User: A tyrosine on one strand of the IPT/TIG domain of mouse Plexin-A4 faces an antibody Fv. These are the sequences.

Target: PRITEIIPVTGPREGGTKVTIRGENLGLEFRDIASHVKVAGVECSPLVDGYIPAEQIVCEMGEAKPSQHAGFVEICVAVCRPEFMARSSQLYYFM

Starting antibody: VH: EVQLLESGGGLVQPGGSLRLSCAASGFTLEDYMLAWVRQAPGKGLEWVSLLLGDGDEIYYADSVKGRFTISRDNSKNTLFLQMNRLRVEDTAVYFCVRMSVDNGIFSYLWGRGTLVTVSS VL: DIQMTQSPSTLSASVGDRVTMTCRASQTVQDLLAWYQQKPGKAPKLLIYQASKLQSGIPSRFSGSGSGTEFTLTISSLQPDDVATYYCQQFNQRWTFGLGTKVEIK

Here is the predicted structure of the unmutated complex.
């Protein structure tokens, strides 16, 4: 799997921002990606109605701790092993 | 007064080690994004290492990965850069940088820098 | 990593001139671009963040524009205090800087 773009790249620490993750080989069905989507170390809950097989994940940001400031998006496709994981090149910043 | 003060630079032979310190005053380092940025003499700026979270969000430039370690001691309010297996190309002024985003406004605080010279 | 290309490398102008320099990214950085001023022996000073937003305390003669891959820093009326090297930096991905534009007075 590969992440090519995340939108937006900022959001409030309280959560609720819907983050779109675009890429390649992002699973064949929603359950392939539903167990592990993290943005800057924070859970981002995948939304089934935003999922496009192989191409797109939309998730809703959870709440960040005061000590969490920024980081990459990380996803697992089916299992969380290195060959089935993707990490964004873009950073996401908490505000 | 809010400031960052780097120390620990000096002359070292290739293969040697140095530890840089960055003491913060007027604010708590743990509350901010932190970085080391270097500038070789007469050259541009290069990010060396980023500390973006609780210690799990630590990143290094490829040129220093495996040789340099960023860390923060909260009891001393001090950021460190442990530099091992130094090379001539690591010669630079090293800056400590604090970054934050608050209400959509980015702010940066730079230290004065500390010079590291790696030569035979 | 994203390559940041600044031009020109050196720029010579007279006091009062309008000065423009550019920064080009090898791929989109959206608006996550900062401009810094650096004088010899000093730390860089943030001028512009998010491509066009003026940092507090920076004179209004500095302005930034652009998005995506092409960005411009403008000094509307060059002053002697503006002699410095100017760097762009993207923070959309791992942070990278341009090589700088050195501004001199004729």
């Amino acid at each position: 799997p590969r992440i090519t773009e995340i939108i937006p790249v900022t959001g409030p620490r309280e959560g609720g921002t819907k983050v779109t993750i675009r890429g390649e080989n992002l699973g064949l069905e929603f359950r392939d990606i539903a167990s592990h989507v993290k943005v800057a170390g924070v859970e981002c809950s995948p939304l089934v109605d935003g999922y496009i097989p192989a191409e797109q994940i939309v998730c809703e940001m959870g709440e960040a701790k005061p000590s969490q400031h920024a980081g990459f998006v990380e996803i697992c496709v089916a299992v969380c092993r290195p060959e089935f994981m993707a990490r964004s090149s873009q950073l996401y910043y908490f505000m | 007064e809010v400031q960052l003060l780097e120390s620990g630079g000096g002359l070292v032979q290739p293969g040697g080690s140095l530890r840089l310190s960055c003491a913060a005053s007027g604010f708590t380092l743990e509350d901010y994004m932190l970085a080391w940025v270097r500038q070789a003499p007469g050259k541009g700026l290069e990010w060396v290492s980023l500390l973006l979270g609780d210690g799990d969000e630590i990143y290094y430039a490829d040129s220093v990965k495996g040789r340099f370690t960023i860390s923060r001691d909260n009891s001393k309010n001090t950021l460190f850069l442990q530099m091992n297996r130094l090379r001539v190309e690591d010669t630079a002024v090293y800056f400590c940088v604090r970054m934050s985003v608050d209400n959509g406004i980015f702010s940066y605080l730079w230290g004065r820098g500390t010079l590291v010279t790696v030569s035979s | 990593d994203i390559q940041m290309t600044q031009s020109p490398s050196t720029l010579s102008a007279s006091v009062g001139d309008r000065v423009t320099m550019t920064c080009r990214a090898s791929q989109t950085v959206q608006d996550l671009l900062a401009w810094y001023q650096q004088k010899p022996g000093k730390a860089p000073k943030l001028l512009i963040y998010q491509a066009s937003k003026l940092q507090s305390g920076i004179p209004s003669r500095f302005s930034g524009s652009g998005s995506g891959t092409e960005f411009t820093l403008t000094i509307s009326s060059l002053q002697p205090d503006d002699v410095a090297t100017y760097y762009c930096q993207q923070f959309n991905q791992r942070w990278t800087f341009g090589l700088g534009t050195k501004v001199e007075i004729k």

How do they meet?

Reply: That tyrosine, Tyr93, touches H:Met33, L:Phe91 and L:Trp95. The prefixes H: and L: mark the antibody's heavy and light chains, each numbered sequentially; target residues have none. CDR-H2 lies along the loop from Ser67 to Phe72, while CDR-L3 follows Ser89 to Tyr93. All structures and binding effects here are computed estimates, untested by experiment. Each mutant is compared with the reference, the best design so far.

User: Does the model have the antibody attaching better after L:Trp95Val?

Reply: No, about as before. Valine gives up this CDR-L3 tryptophan's hydrogen bond to Tyr93, while H:Val101 gains contact with that ring. The bond appears dispensable, and the reference stays.

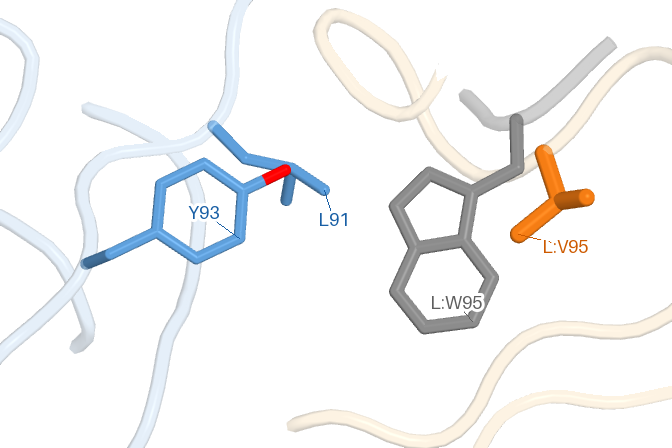
L:Trp95Val near Leu91 and Tyr93, with the old side chain gray, the new one orange and target residues blue. Dashes in these pictures mark polar contacts in a single prediction; only those that persist from model to model count as bonds in the text.

User: What would you expect from H:Met33Arg + H:Met99Phe?

Reply: Much weaker binding, likely. H:Met33 in CDR-H1 rests against His69 and Tyr93, and H:Met99 in CDR-H3 grazes Tyr93. The mutant cannot be placed reliably on the target. A buried charge or a rigid ring could be responsible.

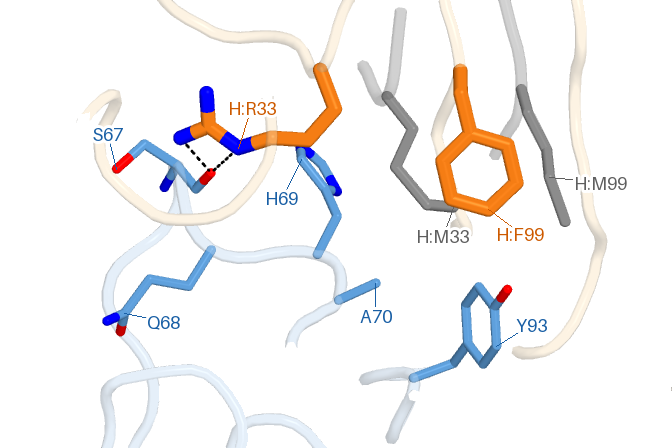
H:Met33Arg + H:Met99Phe beside Ser67 to Ala70 and Tyr93.

User: Is H:Leu52Val + H:Gly104Gln expected to enhance or reduce affinity?

Reply: It is expected to reduce it sharply. H:Leu52 in CDR-H2 touches Ala70 and Leu91 and makes backbone hydrogen bonds with His69 and Ala70; H:Gly104 in CDR-H3 skims Met95. No dependable complex emerges to show which substitution matters.

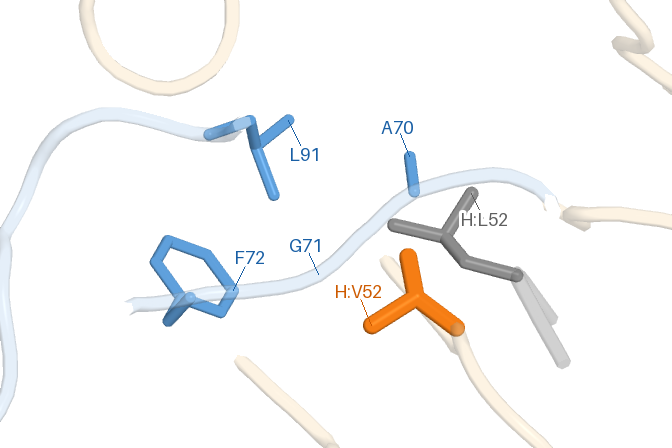
H:Leu52Val near Ala70, Gly71, Phe72 and Leu91.

User: Can H:Met33Val be regarded as beneficial for engaging the target?

Reply: No, it is predicted to be detrimental. Valine keeps His69 but loses Tyr93, and a new hydrogen bond from L:Gln30 to the Ile6 backbone does not compensate. Methionine's longer, flexible chain probably fits this space better.

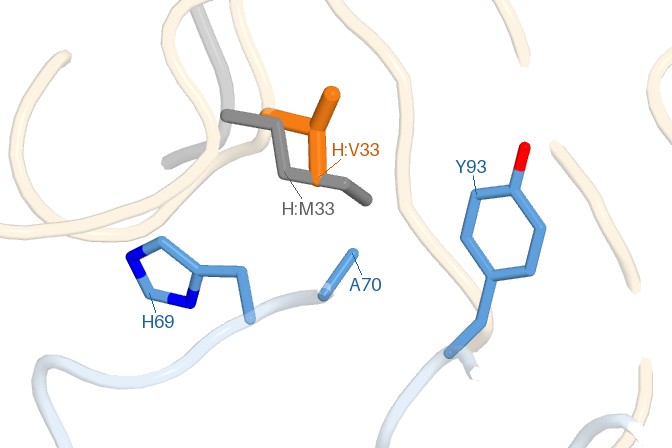
H:Met33Val beside His69, Ala70 and Tyr93.

User: Is attachment better after L:Asn92Tyr + L:Gln93Glu?

Reply: No, it is modeled as about the same. In CDR-L3, tyrosine adds contact with Val9 but lacks asparagine's hydrogen bond to Gln90, and glutamate adds one to Ser89. Other contacts form nearby as the L:Trp95 bond to Tyr93 disappears. Gains and losses may cancel, and neither substitution is kept.

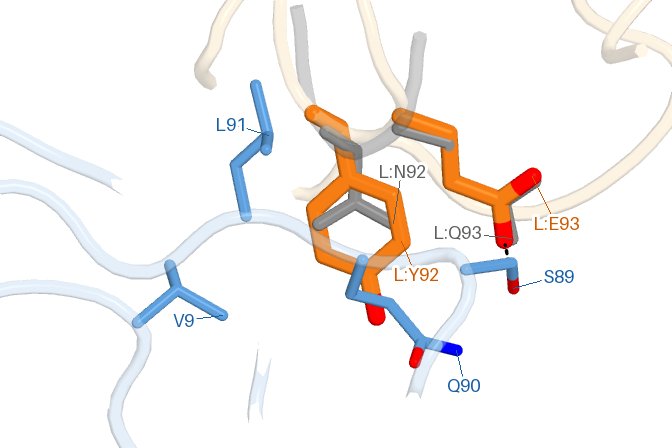
L:Asn92Tyr + L:Gln93Glu with Val9, Ser89, Gln90 and Leu91.

User: What should I expect from H:Gly53Asp + H:Gly104Lys?

Reply: Expect weaker binding, likely. Both glycines only brush the target. Aspartate now meets Gln68 and lysine meets Met95, but H:Leu52 loses both backbone bonds and L:Trp95 loses its bond to Tyr93. The added side chains may nudge CDR-H2 out of register.

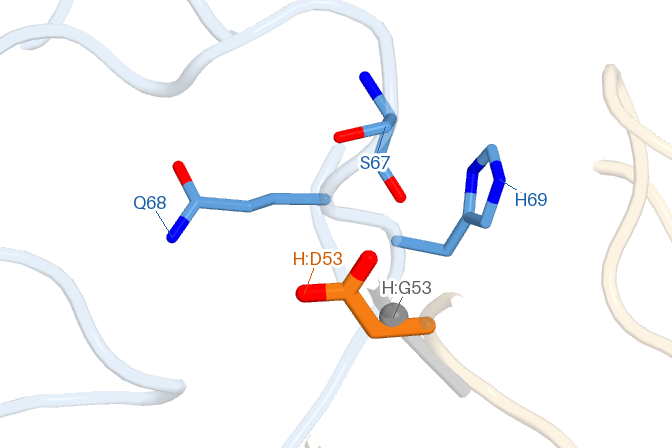
H:Gly53Asp next to Ser67, Gln68 and His69.

User: Does H:Gly53Tyr enhance or reduce affinity?

Reply: It is expected to reduce it. Glycine sits close to Ser67 and His69, and with tyrosine the docking becomes uncertain. Together with the aspartate mutant, this suggests little room for a side chain, or a backbone turn that needs glycine.

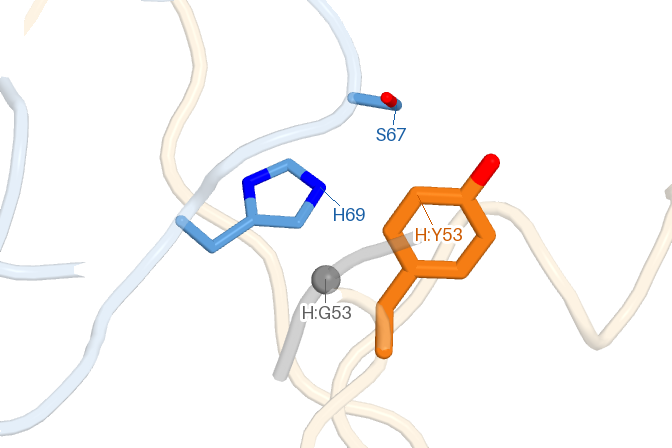
H:Gly53Tyr near Ser67 and His69.

User: Is H:Leu52Ser + L:Phe91Tyr beneficial?

Reply: No, the prediction is unfavorable. Serine removes leucine's nonpolar bulk beside Ala70 and Leu91, while tyrosine adds a hydroxyl to a ring lying against Tyr93. Either could hurt, and no trustworthy arrangement is available to tell.

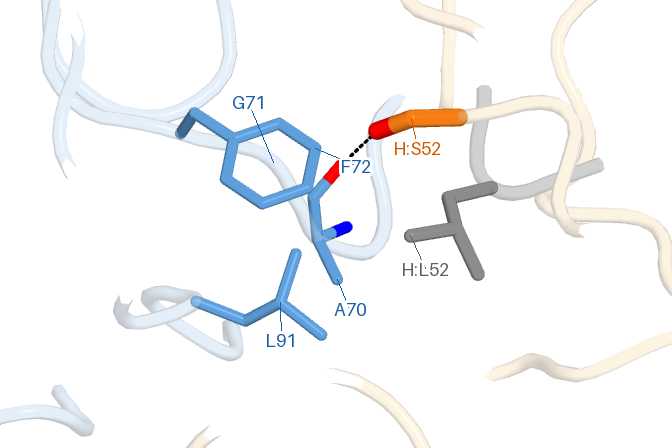
H:Leu52Ser beside Ala70, Gly71, Phe72 and Leu91.

User: Does the antibody attach better with H:Met33Thr + L:Phe91Met?

Reply: No, it is predicted to attach less well. L:Met91 preserves phenylalanine's packing and backbone hydrogen bond with Tyr93. Threonine, however, only grazes His69 and Ala70, and H:Leu52 loses its backbone bonds. The resemblance to H:Met33Val points toward the threonine, without proving it.

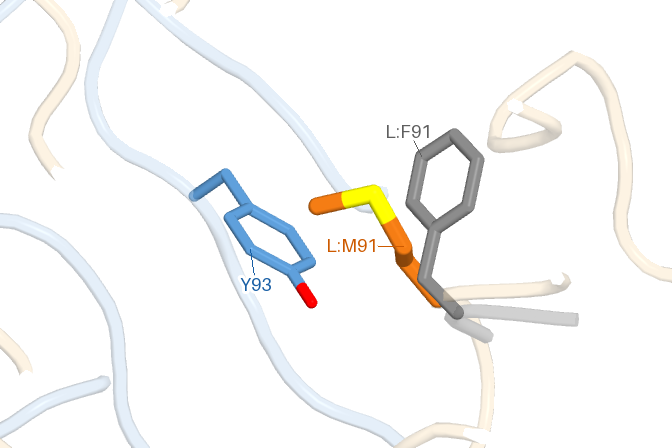
L:Phe91Met beside Tyr93.

User: What would you expect from H:Asp54Gly + L:Phe91Trp?

Reply: Much weaker binding, probably. Glycine removes the CDR-H2 side chain that hydrogen-bonds to Ser67, and tryptophan may be too large beside Tyr93. The model settles on no credible complex, so the two effects cannot be separated.

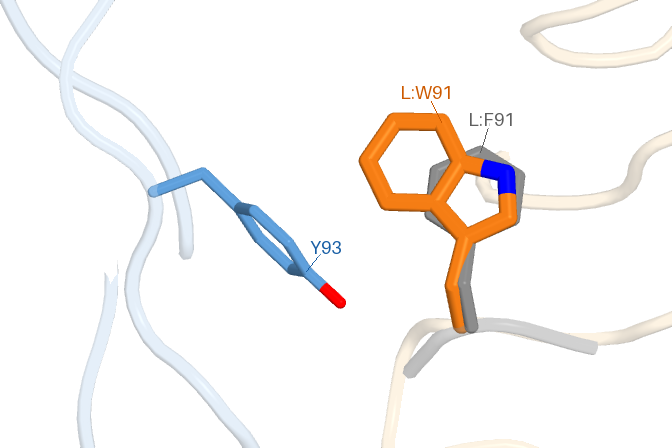
L:Phe91Trp near Tyr93.

User: Is H:Asp54Glu enhancing or reducing for affinity?

Reply: It is expected to be neither. Glutamate keeps the hydrogen bond to Ser67 and adds some packing there. Either acid seems to serve, and the starting design remains the reference.

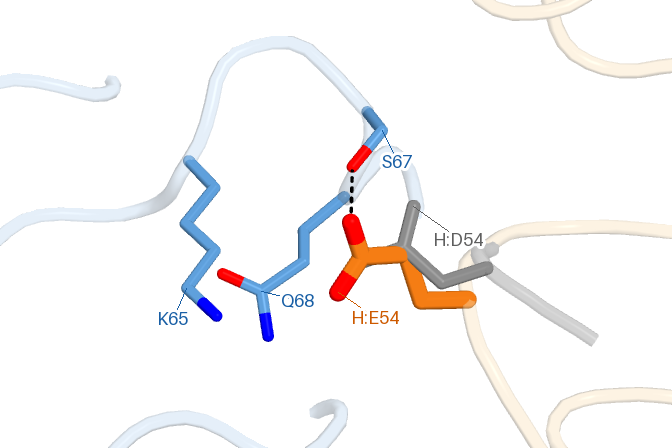
H:Asp54Glu with Lys65, Ser67 and Gln68.

User: Can H:Asp56Ser + H:Glu57Gln be considered beneficial?

Reply: Yes, it is predicted to be, and this mutant becomes the reference. Neither residue at H:56 holds the target steadily. At H:57, also in CDR-H2, glutamate's glancing contacts give way to glutamine nestling against Ala40, Gly71 and Phe72 and hydrogen-bonding to the Phe72 backbone. An amide can donate such a bond, unlike a carboxylate, though removing the charge at H:56 may also help. Contacts shift nearby: H:Met33 trades Tyr93 for Ala70, and H:Leu52 gains Gly71 but loses its bond to His69.

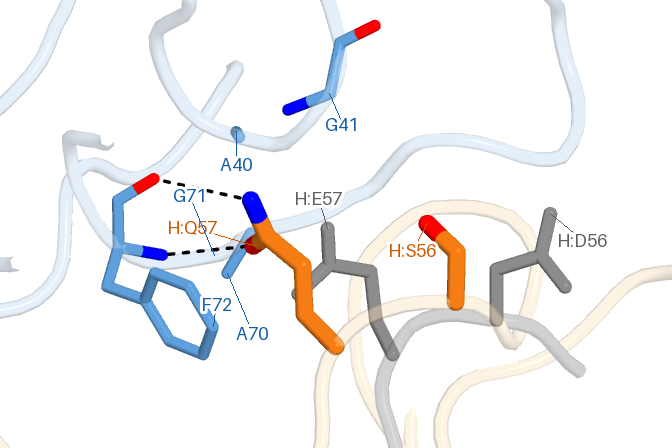
H:Asp56Ser + H:Glu57Gln near Ala40, Gly41, Ala70, Gly71 and Phe72.

User: Does L:Asn92Tyr improve attachment on that background?

Reply: Yes, predicted attachment is far better, making this the new reference. Asparagine here offers only a backbone hydrogen bond with Leu91. Tyrosine keeps it, lies against Val9 and Gln90, and hydrogen-bonds to Gln90, so a large ring with a polar tip seems well suited. Its earlier neutral result came with L:Gln93Glu and a different CDR-H2, and either could explain the contrast.

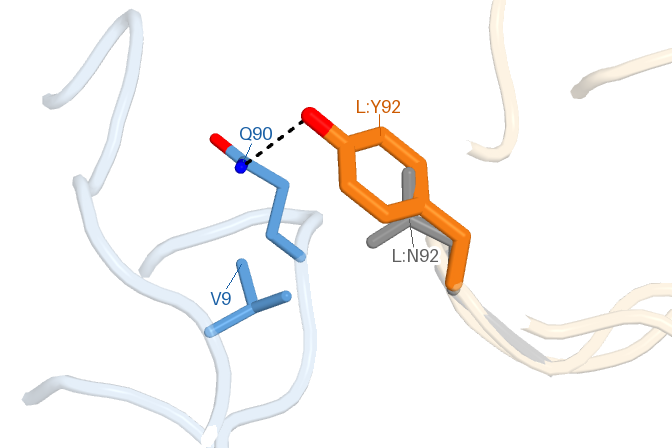
L:Asn92Tyr with Val9 and Gln90.

User: What do you expect from H:Tyr59Asp + L:Phe91Met?

Reply: Stronger binding, probably, and both substitutions join the reference. Aspartate in CDR-H2 retains tyrosine's contact with Phe72 and adds a salt bridge to Arg87. Methionine keeps the same interactions with Tyr93 as phenylalanine. The charge pair is the more visible explanation, but neither substitution is assessed alone.

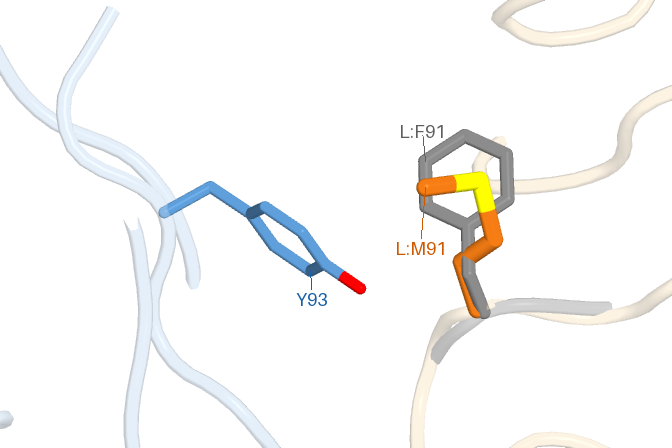
L:Phe91Met next to Tyr93.

User: Would H:Gly104Ala enhance or reduce affinity?

Reply: Neither, by prediction. The methyl group turns a faint touch on Met95 into steady contact, apparently too small a gain to matter. Glycine stays.

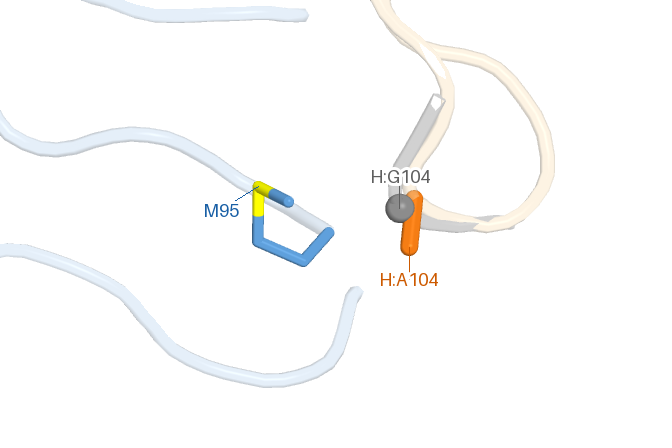
H:Gly104Ala beside Met95.

User: Is H:Ser100Ala beneficial for engagement?

Reply: No, it is computed to be inconsequential. Both residues at this CDR-H3 position rest against His69, so the hydroxyl seems to contribute little. Serine stays.

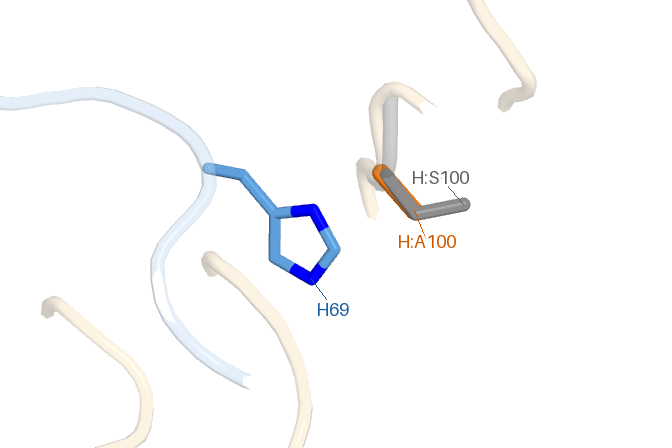
H:Ser100Ala beside His69.

User: Does the antibody attach better after H:Leu52Glu + H:Asp59Asn?

Reply: No, less well in the model. Glutamate exchanges leucine's contact with Gly71 for one with Gln68 and hydrogen bonds to the His69 and Ala70 backbone. Asparagine still touches Phe72 but forfeits the Arg87 salt bridge, and H:Gln57 lets go of Glu74, which it engages in the reference. New bonds, including some from CDR-L3, evidently fail to offset the losses.

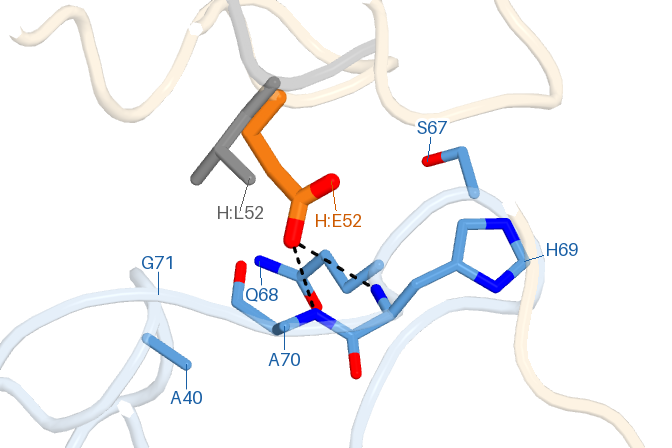
H:Leu52Glu with Ala40 and Ser67 to Gly71.

User: Which design is best overall?

Reply: The one carrying H:Asp56Ser + H:Glu57Gln + H:Tyr59Asp + L:Phe91Met + L:Asn92Tyr. It has a confidently modeled interface and is predicted to bind far better than the start.

Final antibody: VH: EVQLLESGGGLVQPGGSLRLSCAASGFTLEDYMLAWVRQAPGKGLEWVSLLLGDGSQIDYADSVKGRFTISRDNSKNTLFLQMNRLRVEDTAVYFCVRMSVDNGIFSYLWGRGTLVTVSS VL: DIQMTQSPSTLSASVGDRVTMTCRASQTVQDLLAWYQQKPGKAPKLLIYQASKLQSGIPSRFSGSGSGTEFTLTISSLQPDDVATYYCQQMYQRWTFGLGTKVEIK

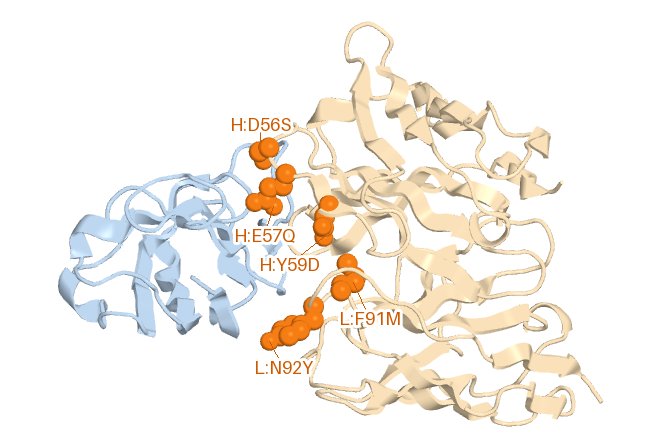
The whole final complex, with the target pale blue, the antibody pale orange and side chains that differ from the start as orange spheres.

User: What does this target want from a binder?

Reply: Along the Ser89 to Tyr93 stretch, the predictions favor backbone hydrogen bonds from CDR-L3, with tyrosine at L:92 covering Val9 and Gln90. This is the clearest gain from a single substitution. Tyr93 and Met95 take nonpolar neighbors, including methionine or phenylalanine at L:91, H:Met99, H:Val101 and H:Phe106.

Around Phe72, they favor a neutral amide at H:57, reaching the backbone and Glu74, and an acid at H:59 facing Arg87, although each arrives with a second substitution. Beside the His69 loop, they favor keeping methionine at H:33, leucine at H:52, glycine at H:53 and either acid at H:54.

They argue against short, branched residues at H:33 and bulk at H:53. Arginine at H:33, replacements for H:Leu52, larger rings at L:91 and long side chains at H:104 also look risky, on evidence from paired substitutions only. Extra contacts alone do not ensure better predicted binding, especially when they disturb those already in place.